A tryptophan sits beside an exposed β-strand on TonB, the protein that helps power nutrient import across the outer membrane of Gammaproteobacteria. A 64-residue minibinder lays its own fourth strand along that edge, pairing backbone to backbone and resting a leucine against the tryptophan. All structures and binding outcomes here are computed, not measured.

The target sequence: MNKSNLLVVSALFALSACSTVNQTVVTESLDLVGNKEAVEKYWVVERKVAPEYPLAAGKNGISGCVEFKLLIDGDGKPQNLTVIKSFPGSTFNKKAYEAMRKWQWTPAASNTQKQPVLTTIQLDFTTQKSVNHAEAYAACKI

The starting binder: RVEDVIARFLRFLRRRRSFRNVEIVRVEVSEDDDDLTIRFRIRGGDIVLRLDDDDYFPFVYLRQ

Each trial edits the binder that is best so far, called the reference, and is judged against it.

## Trial 1: R16L/R50M

Binder loop residue R16 hydrogen-bonds to target T126, H133 and the T127 backbone, while R50, on the binder's third strand, bonds to the backbone of target A50 and P51. Relative to the reference, predicted binding is essentially unchanged. L16 only grazes T126, and M50 lies against target E52 and Y53. New packing may offset the lost bonds, but neither edit is kept.

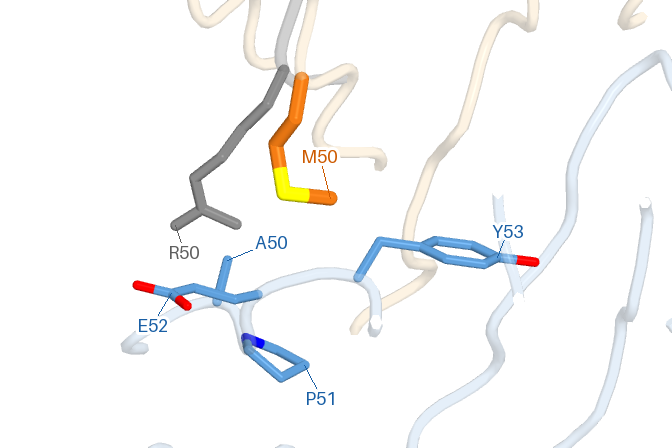
R50M near target A50, P51, E52 and Y53, with the old side chain gray, the new one orange and target residues blue. Each close-up shows one of several predicted models, with close polar atoms joined by dashes; the text counts only contacts that most of the models share.

## Trial 2: R50V

Now only R50, with its bonds to target A50 and P51, is replaced. R50V yields a binder predicted to grip less firmly. No reliable bound arrangement emerges. Perhaps short, branched valine lacks the reach that arginine and methionine share.

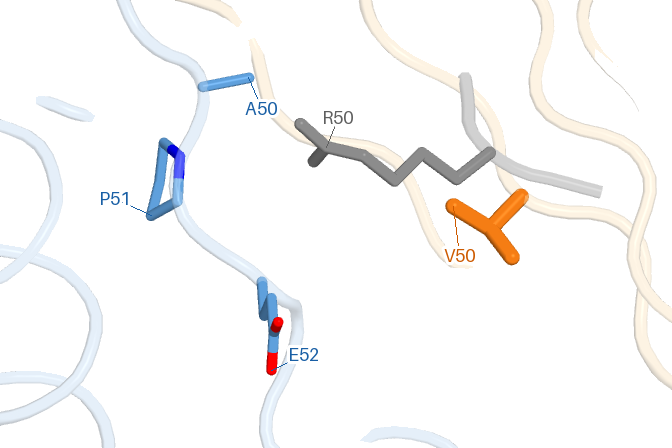
R50V with target A50, P51 and E52.

## Trial 3: F59A

On the binder's pairing strand, F59 meets target T126 through both packing and a backbone hydrogen bond. The modelled interface after F59A is about as stable as before. Alanine retains the bond, and binder F12 picks up target T127, so the ring seems dispensable. The reference stays.

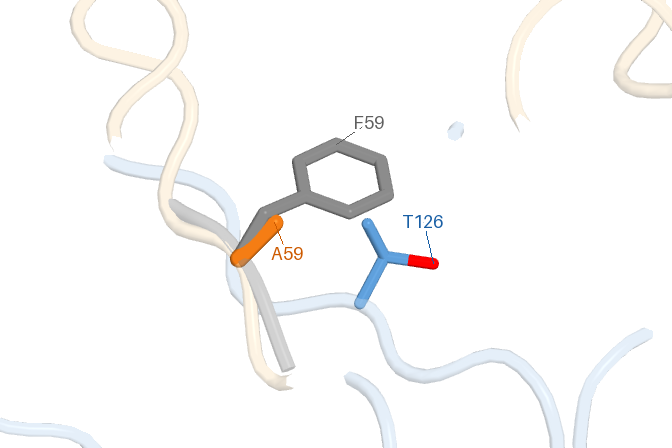
F59A beside target T126.

## Trial 4: Q64Y

The binder's last residue, Q64, only brushes target E40 and K48. Adding Q64Y is expected to make binding tighter. The tyrosine settles against target V45, K48, W103 and I121 and hydrogen-bonds to K48, while binder F19 and Y61 gain contact with target I142. The ring probably helps by covering a largely nonpolar patch that glutamine leaves unused. Q64Y is carried forward.

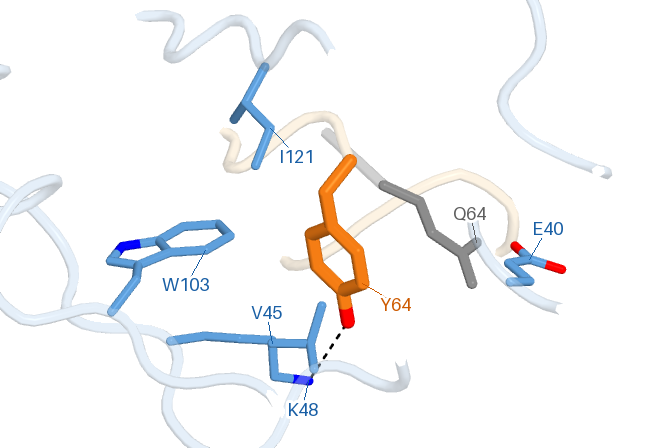
Q64Y among target E40, V45, K48, W103 and I121.

## Trial 5: F19Y/D55T

In the binder's loops, F19 rests on target I142 and D55 skims target Q128. Relative to the reference, predicted binding deteriorates. Y19 hydrogen-bonds to target T126, which binder R16 releases, and T55 makes no lasting contact. Binder positions 19 and 61 both leave I142, a possible cost, though the edits cannot be separated.

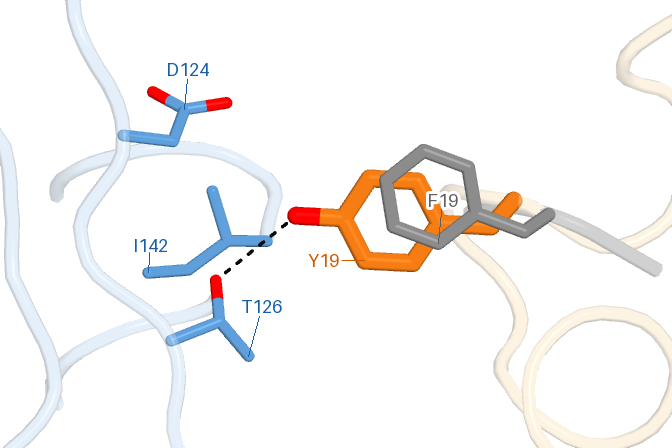
F19Y with target D124, T126 and I142.

## Trial 6: Y56E/Y61R

Binder loop residue Y56 touches target G58, while strand residue Y61 pairs with the backbone of target D124 and leans on D124 and I142. Y56E/Y61R yields a binder predicted to grip more firmly. R61 keeps the pairing, adding a salt bridge to D124 and a hydrogen bond to the target's K141 backbone. E56 only grazes target T127 to K129. The contacts suggest a role for arginine, but this trial isolates neither edit. Both join the reference.

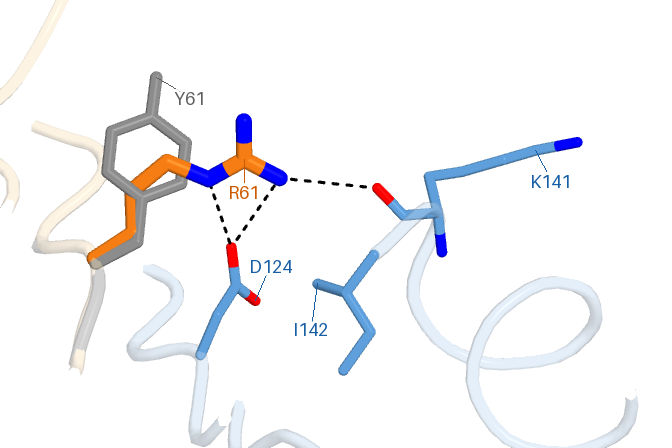
Y61R with target D124, K141 and I142.

## Trial 7: S18Y

Binder loop residue S18 nestles against target I142 and hydrogen-bonds to the K141 and I142 backbones. The modelled interface after S18Y is much less stable. Tyrosine lies against target Y137 and K141 without those bonds, and binder R16 and F19 lose contacts too. The bulky ring probably displaces a closely fitted loop.

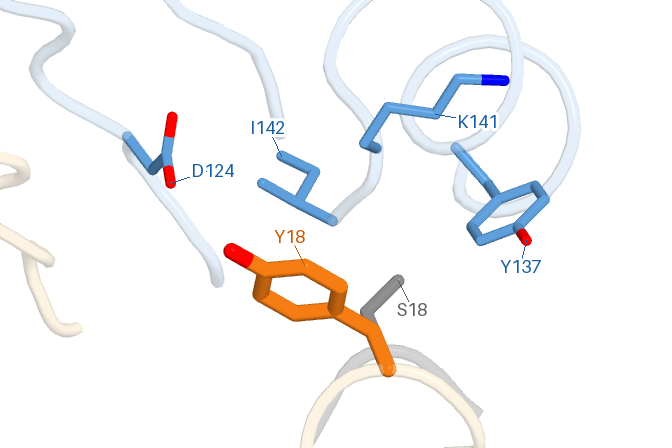
S18Y with target D124, Y137, K141 and I142.

## Trial 8: R61N

Binder R61 links target D124 to the K141 backbone. Adding R61N is expected to weaken binding. Asparagine preserves strand pairing and hydrogen-bonds to D124, but loses the salt bridge and the bond to K141. Charge, length or both appear to matter.

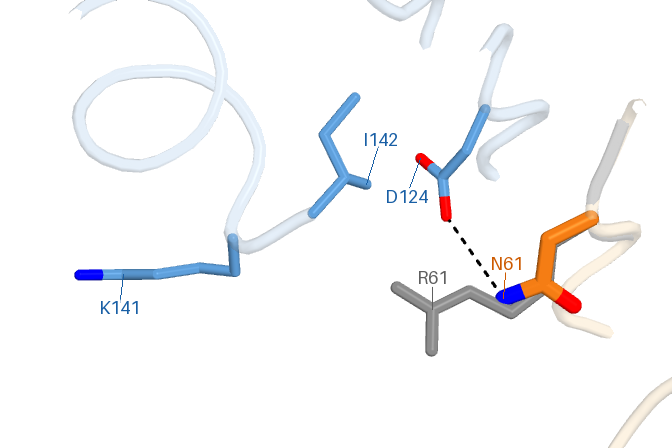
R61N with target D124, K141 and I142.

## Trial 9: R16H/S18F

Binder R16 bonds to target H133 and the T127 and Q128 backbones, while S18 holds the backbone of target K141 and I142. Against the reference, predicted binding declines. H16 barely reaches H133 and I142, and F18 contacts target Y137, K141 and I142 without hydrogen bonds. Aromatic packing seems a poor substitute for this loop's polar links.

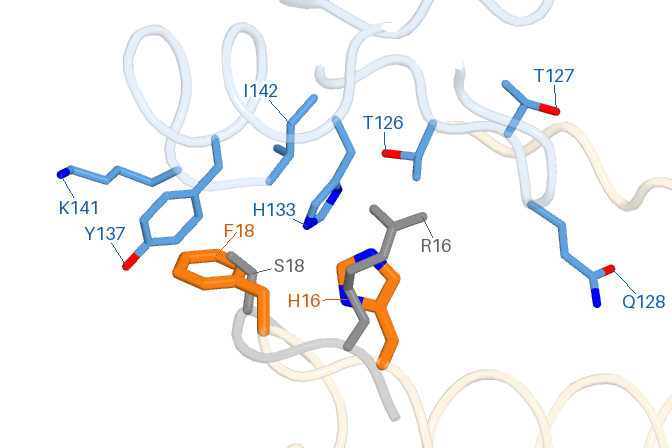
R16H/S18F with target T126, T127, Q128, H133, Y137, K141 and I142.

## Trial 10: D55Y/F59R

Binder D55 has no consistent partner, while F59 pairs with target T126. D55Y/F59R yields a binder predicted to grip far less firmly. It cannot be placed reliably on the target, so contacts offer no explanation. Since alanine is tolerated at 59, the incoming side chains are likelier causes than the missing phenylalanine.

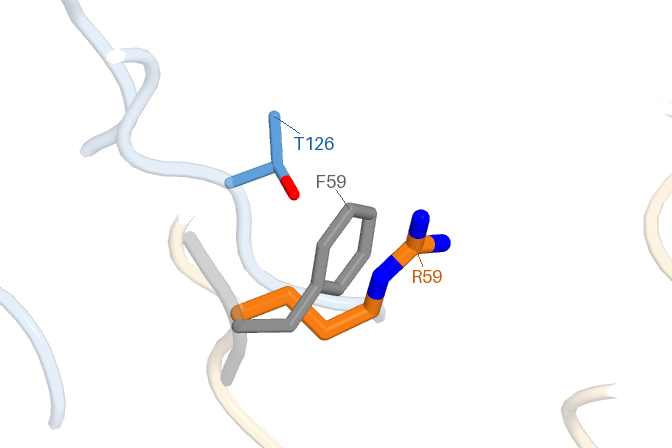
F59R beside target T126.

## Trial 11: R39K

R39, on the binder's second strand, bonds to the backbone of target K48, close to that lysine's positive charge. The modelled interface after R39K is less stable. K39 keeps the charge but makes no steady contact. It may retain some repulsion with nothing to offset it.

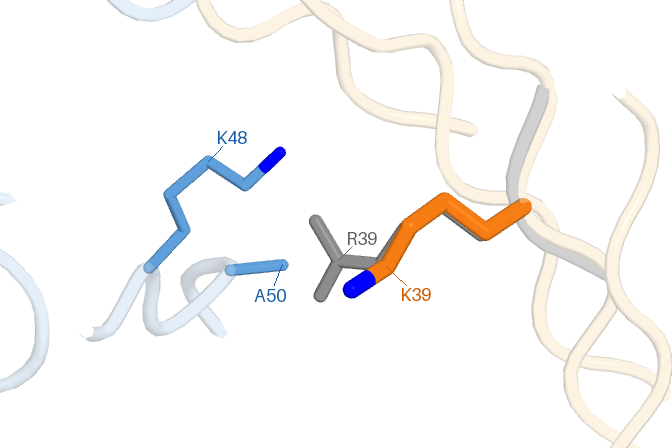
R39K with target K48 and A50.

## Trial 12: F12E/L62H

Binder helix residue F12 leans on target Q128, and strand residue L62 sits among target A50, W103 and L123. Adding F12E/L62H is expected to make binding much weaker. The bound geometry is too uncertain to read. Making two hydrophobic contact residues more polar is a plausible cause, and either could dominate.

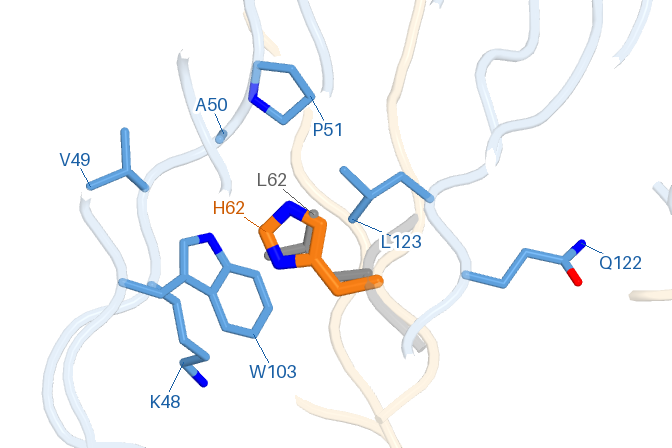
L62H amid target residues including A50, W103 and L123.

## Trial 13: S18Y/R39D

Both binder residues bond to target backbone, S18 at K141 and I142, and R39 at K48. Relative to the reference, predicted binding deteriorates. Y18 hydrogen-bonds to target D124 and touches K141 and I142, but binder R16 and R17 lose contacts. D39 scarcely meets K48 despite its opposite charge. Given its effect alone, S18Y could account for the decline.

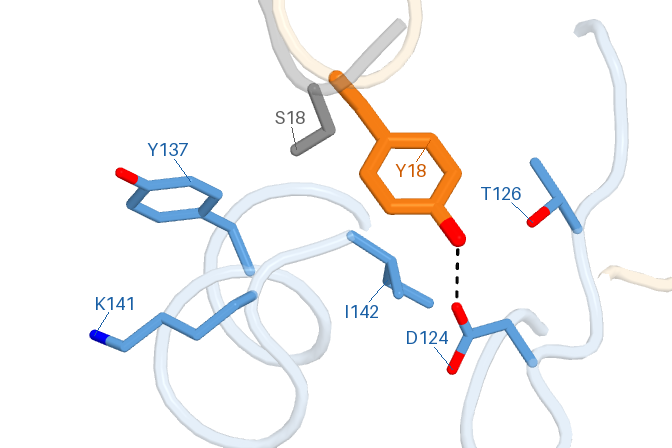
S18Y with target D124, T126, Y137, K141 and I142.

## Trial 14: R39Q

Binder R39, bonded to the target's K48 backbone, now becomes neutral. R39Q yields a binder predicted to grip about as firmly. Glutamine only brushes K48, so the bond appears nonessential. Shedding the positive charge, which lysine retains, may compensate for its loss. The reference keeps R39.

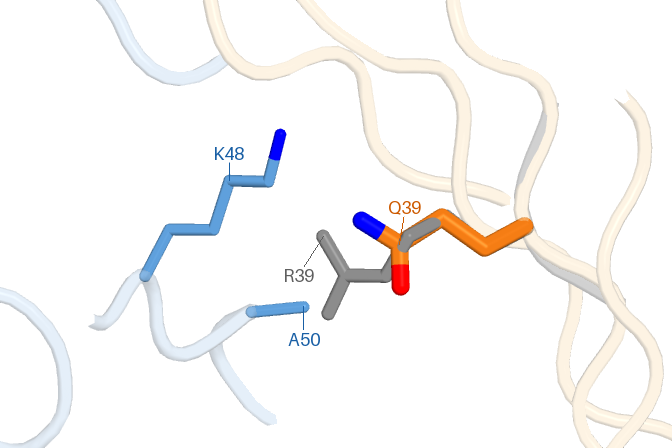
R39Q with target K48 and A50.

## Trial 15: R61L

Leucine replaces the binder arginine that engages target D124 and K141. The modelled interface after R61L is less stable. L61 still pairs with and touches D124, but forms neither the salt bridge nor the K141 bond. As with asparagine, those losses are the likely cost.

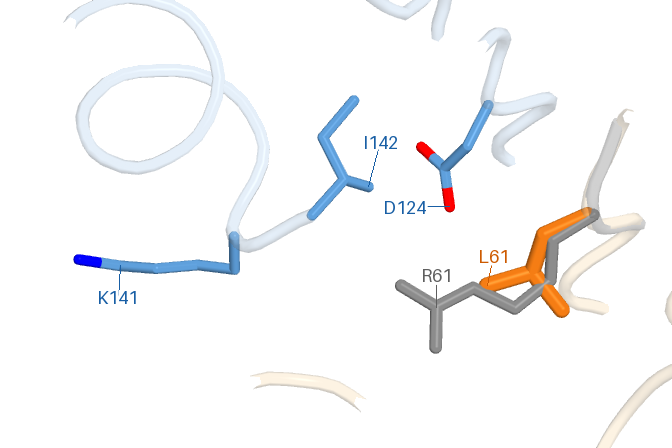
R61L with target D124, K141 and I142.

## Trial 16: P58K

P58 begins the binder's pairing strand and rests against target Y53. Adding P58K is expected to make binding much tighter. Lysine keeps Y53 and also reaches target G58 and T127, while binder F57 gains backbone hydrogen bonding with target Q128. Removing proline's constraint probably lets the strand pair better, and the longer side chain may add packing. P58K enters the reference.

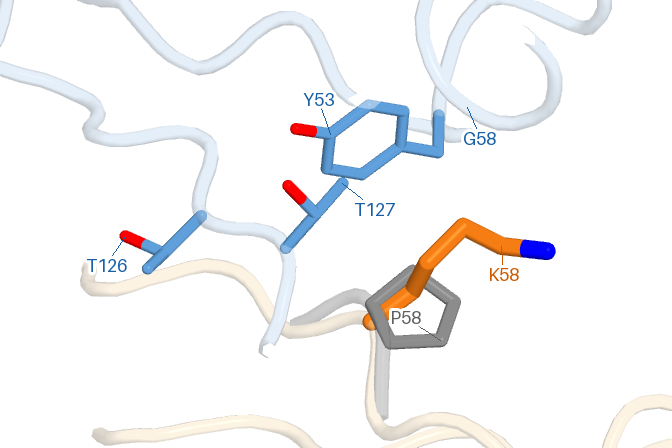
P58K with target Y53, G58, T126 and T127.

## Trial 17: R16L/L62I

Binder R16 touches and hydrogen-bonds to target H133, while L62 contacts target A50, W103 and L123. Compared with the reference, predicted binding falls. L16 loses steady contact, and binder S18 and F19 loosen from target I142, whereas I62 keeps leucine's partners. That points toward the loop, but R16L is tolerated alongside R50M, so isoleucine's shape may also matter.

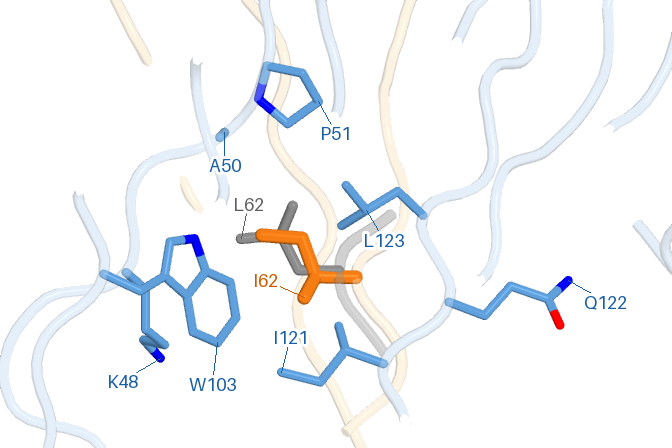
L62I amid target residues including A50, W103 and L123.

## Trial 18: L62D

Aspartate takes the place of binder L62 against target A50, W103 and L123. L62D yields a binder predicted to grip less firmly. D62 forms a salt bridge with target K48 and still touches W103, but abandons A50 and L123. The new ion pair probably cannot repay the lost hydrophobic packing.

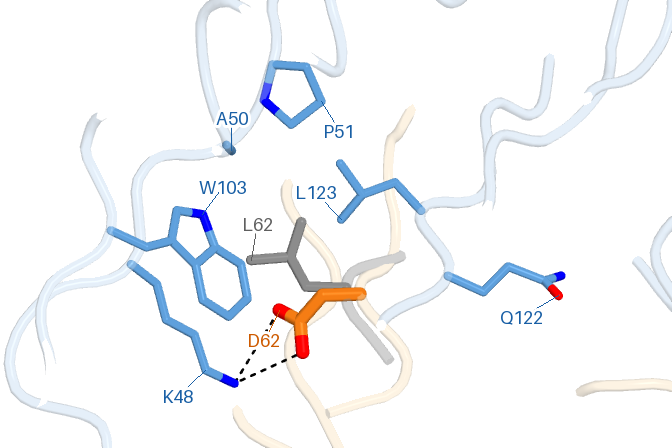
L62D amid target residues including K48, A50, W103 and L123.

## The resulting design

The best design carries Y56E/P58K/Y61R/Q64Y. Its interface is modelled with confidence, and its predicted binding is far better than that of the start.

Its sequence: RVEDVIARFLRFLRRRRSFRNVEIVRVEVSEDDDDLTIRFRIRGGDIVLRLDDDDEFKFVRLRY

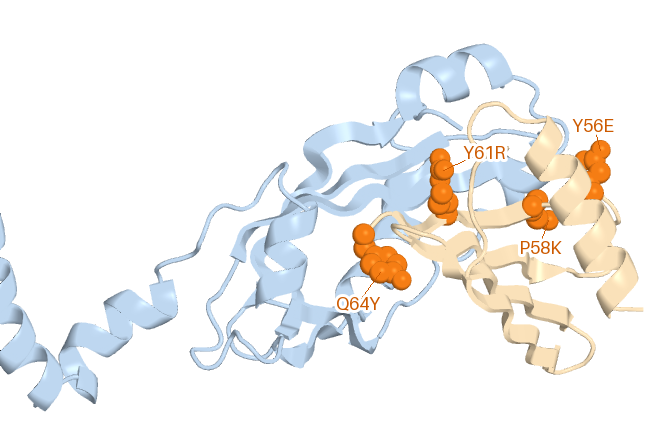
The whole final complex, with the target pale blue, the binder pale orange and side chains that differ from the start as orange spheres.

The predictions favor a binder whose residues 57 to 63 pair with the target backbone from Q128 to Q122, with lysine rather than proline at binder position 58. Arginine at 61 suits target D124 and the K141 backbone better than asparagine or leucine does. Leucine at 62 and tyrosine at 64 cover the nonpolar surface around target W103, and a small hydrogen-bonding serine at 18 fits against target K141 and I142.

Binder position 59 tolerates alanine, and 39 tolerates glutamine. The predictions disfavor aromatic bulk at 18, lysine at 39, valine at 50 and a negative charge at 62.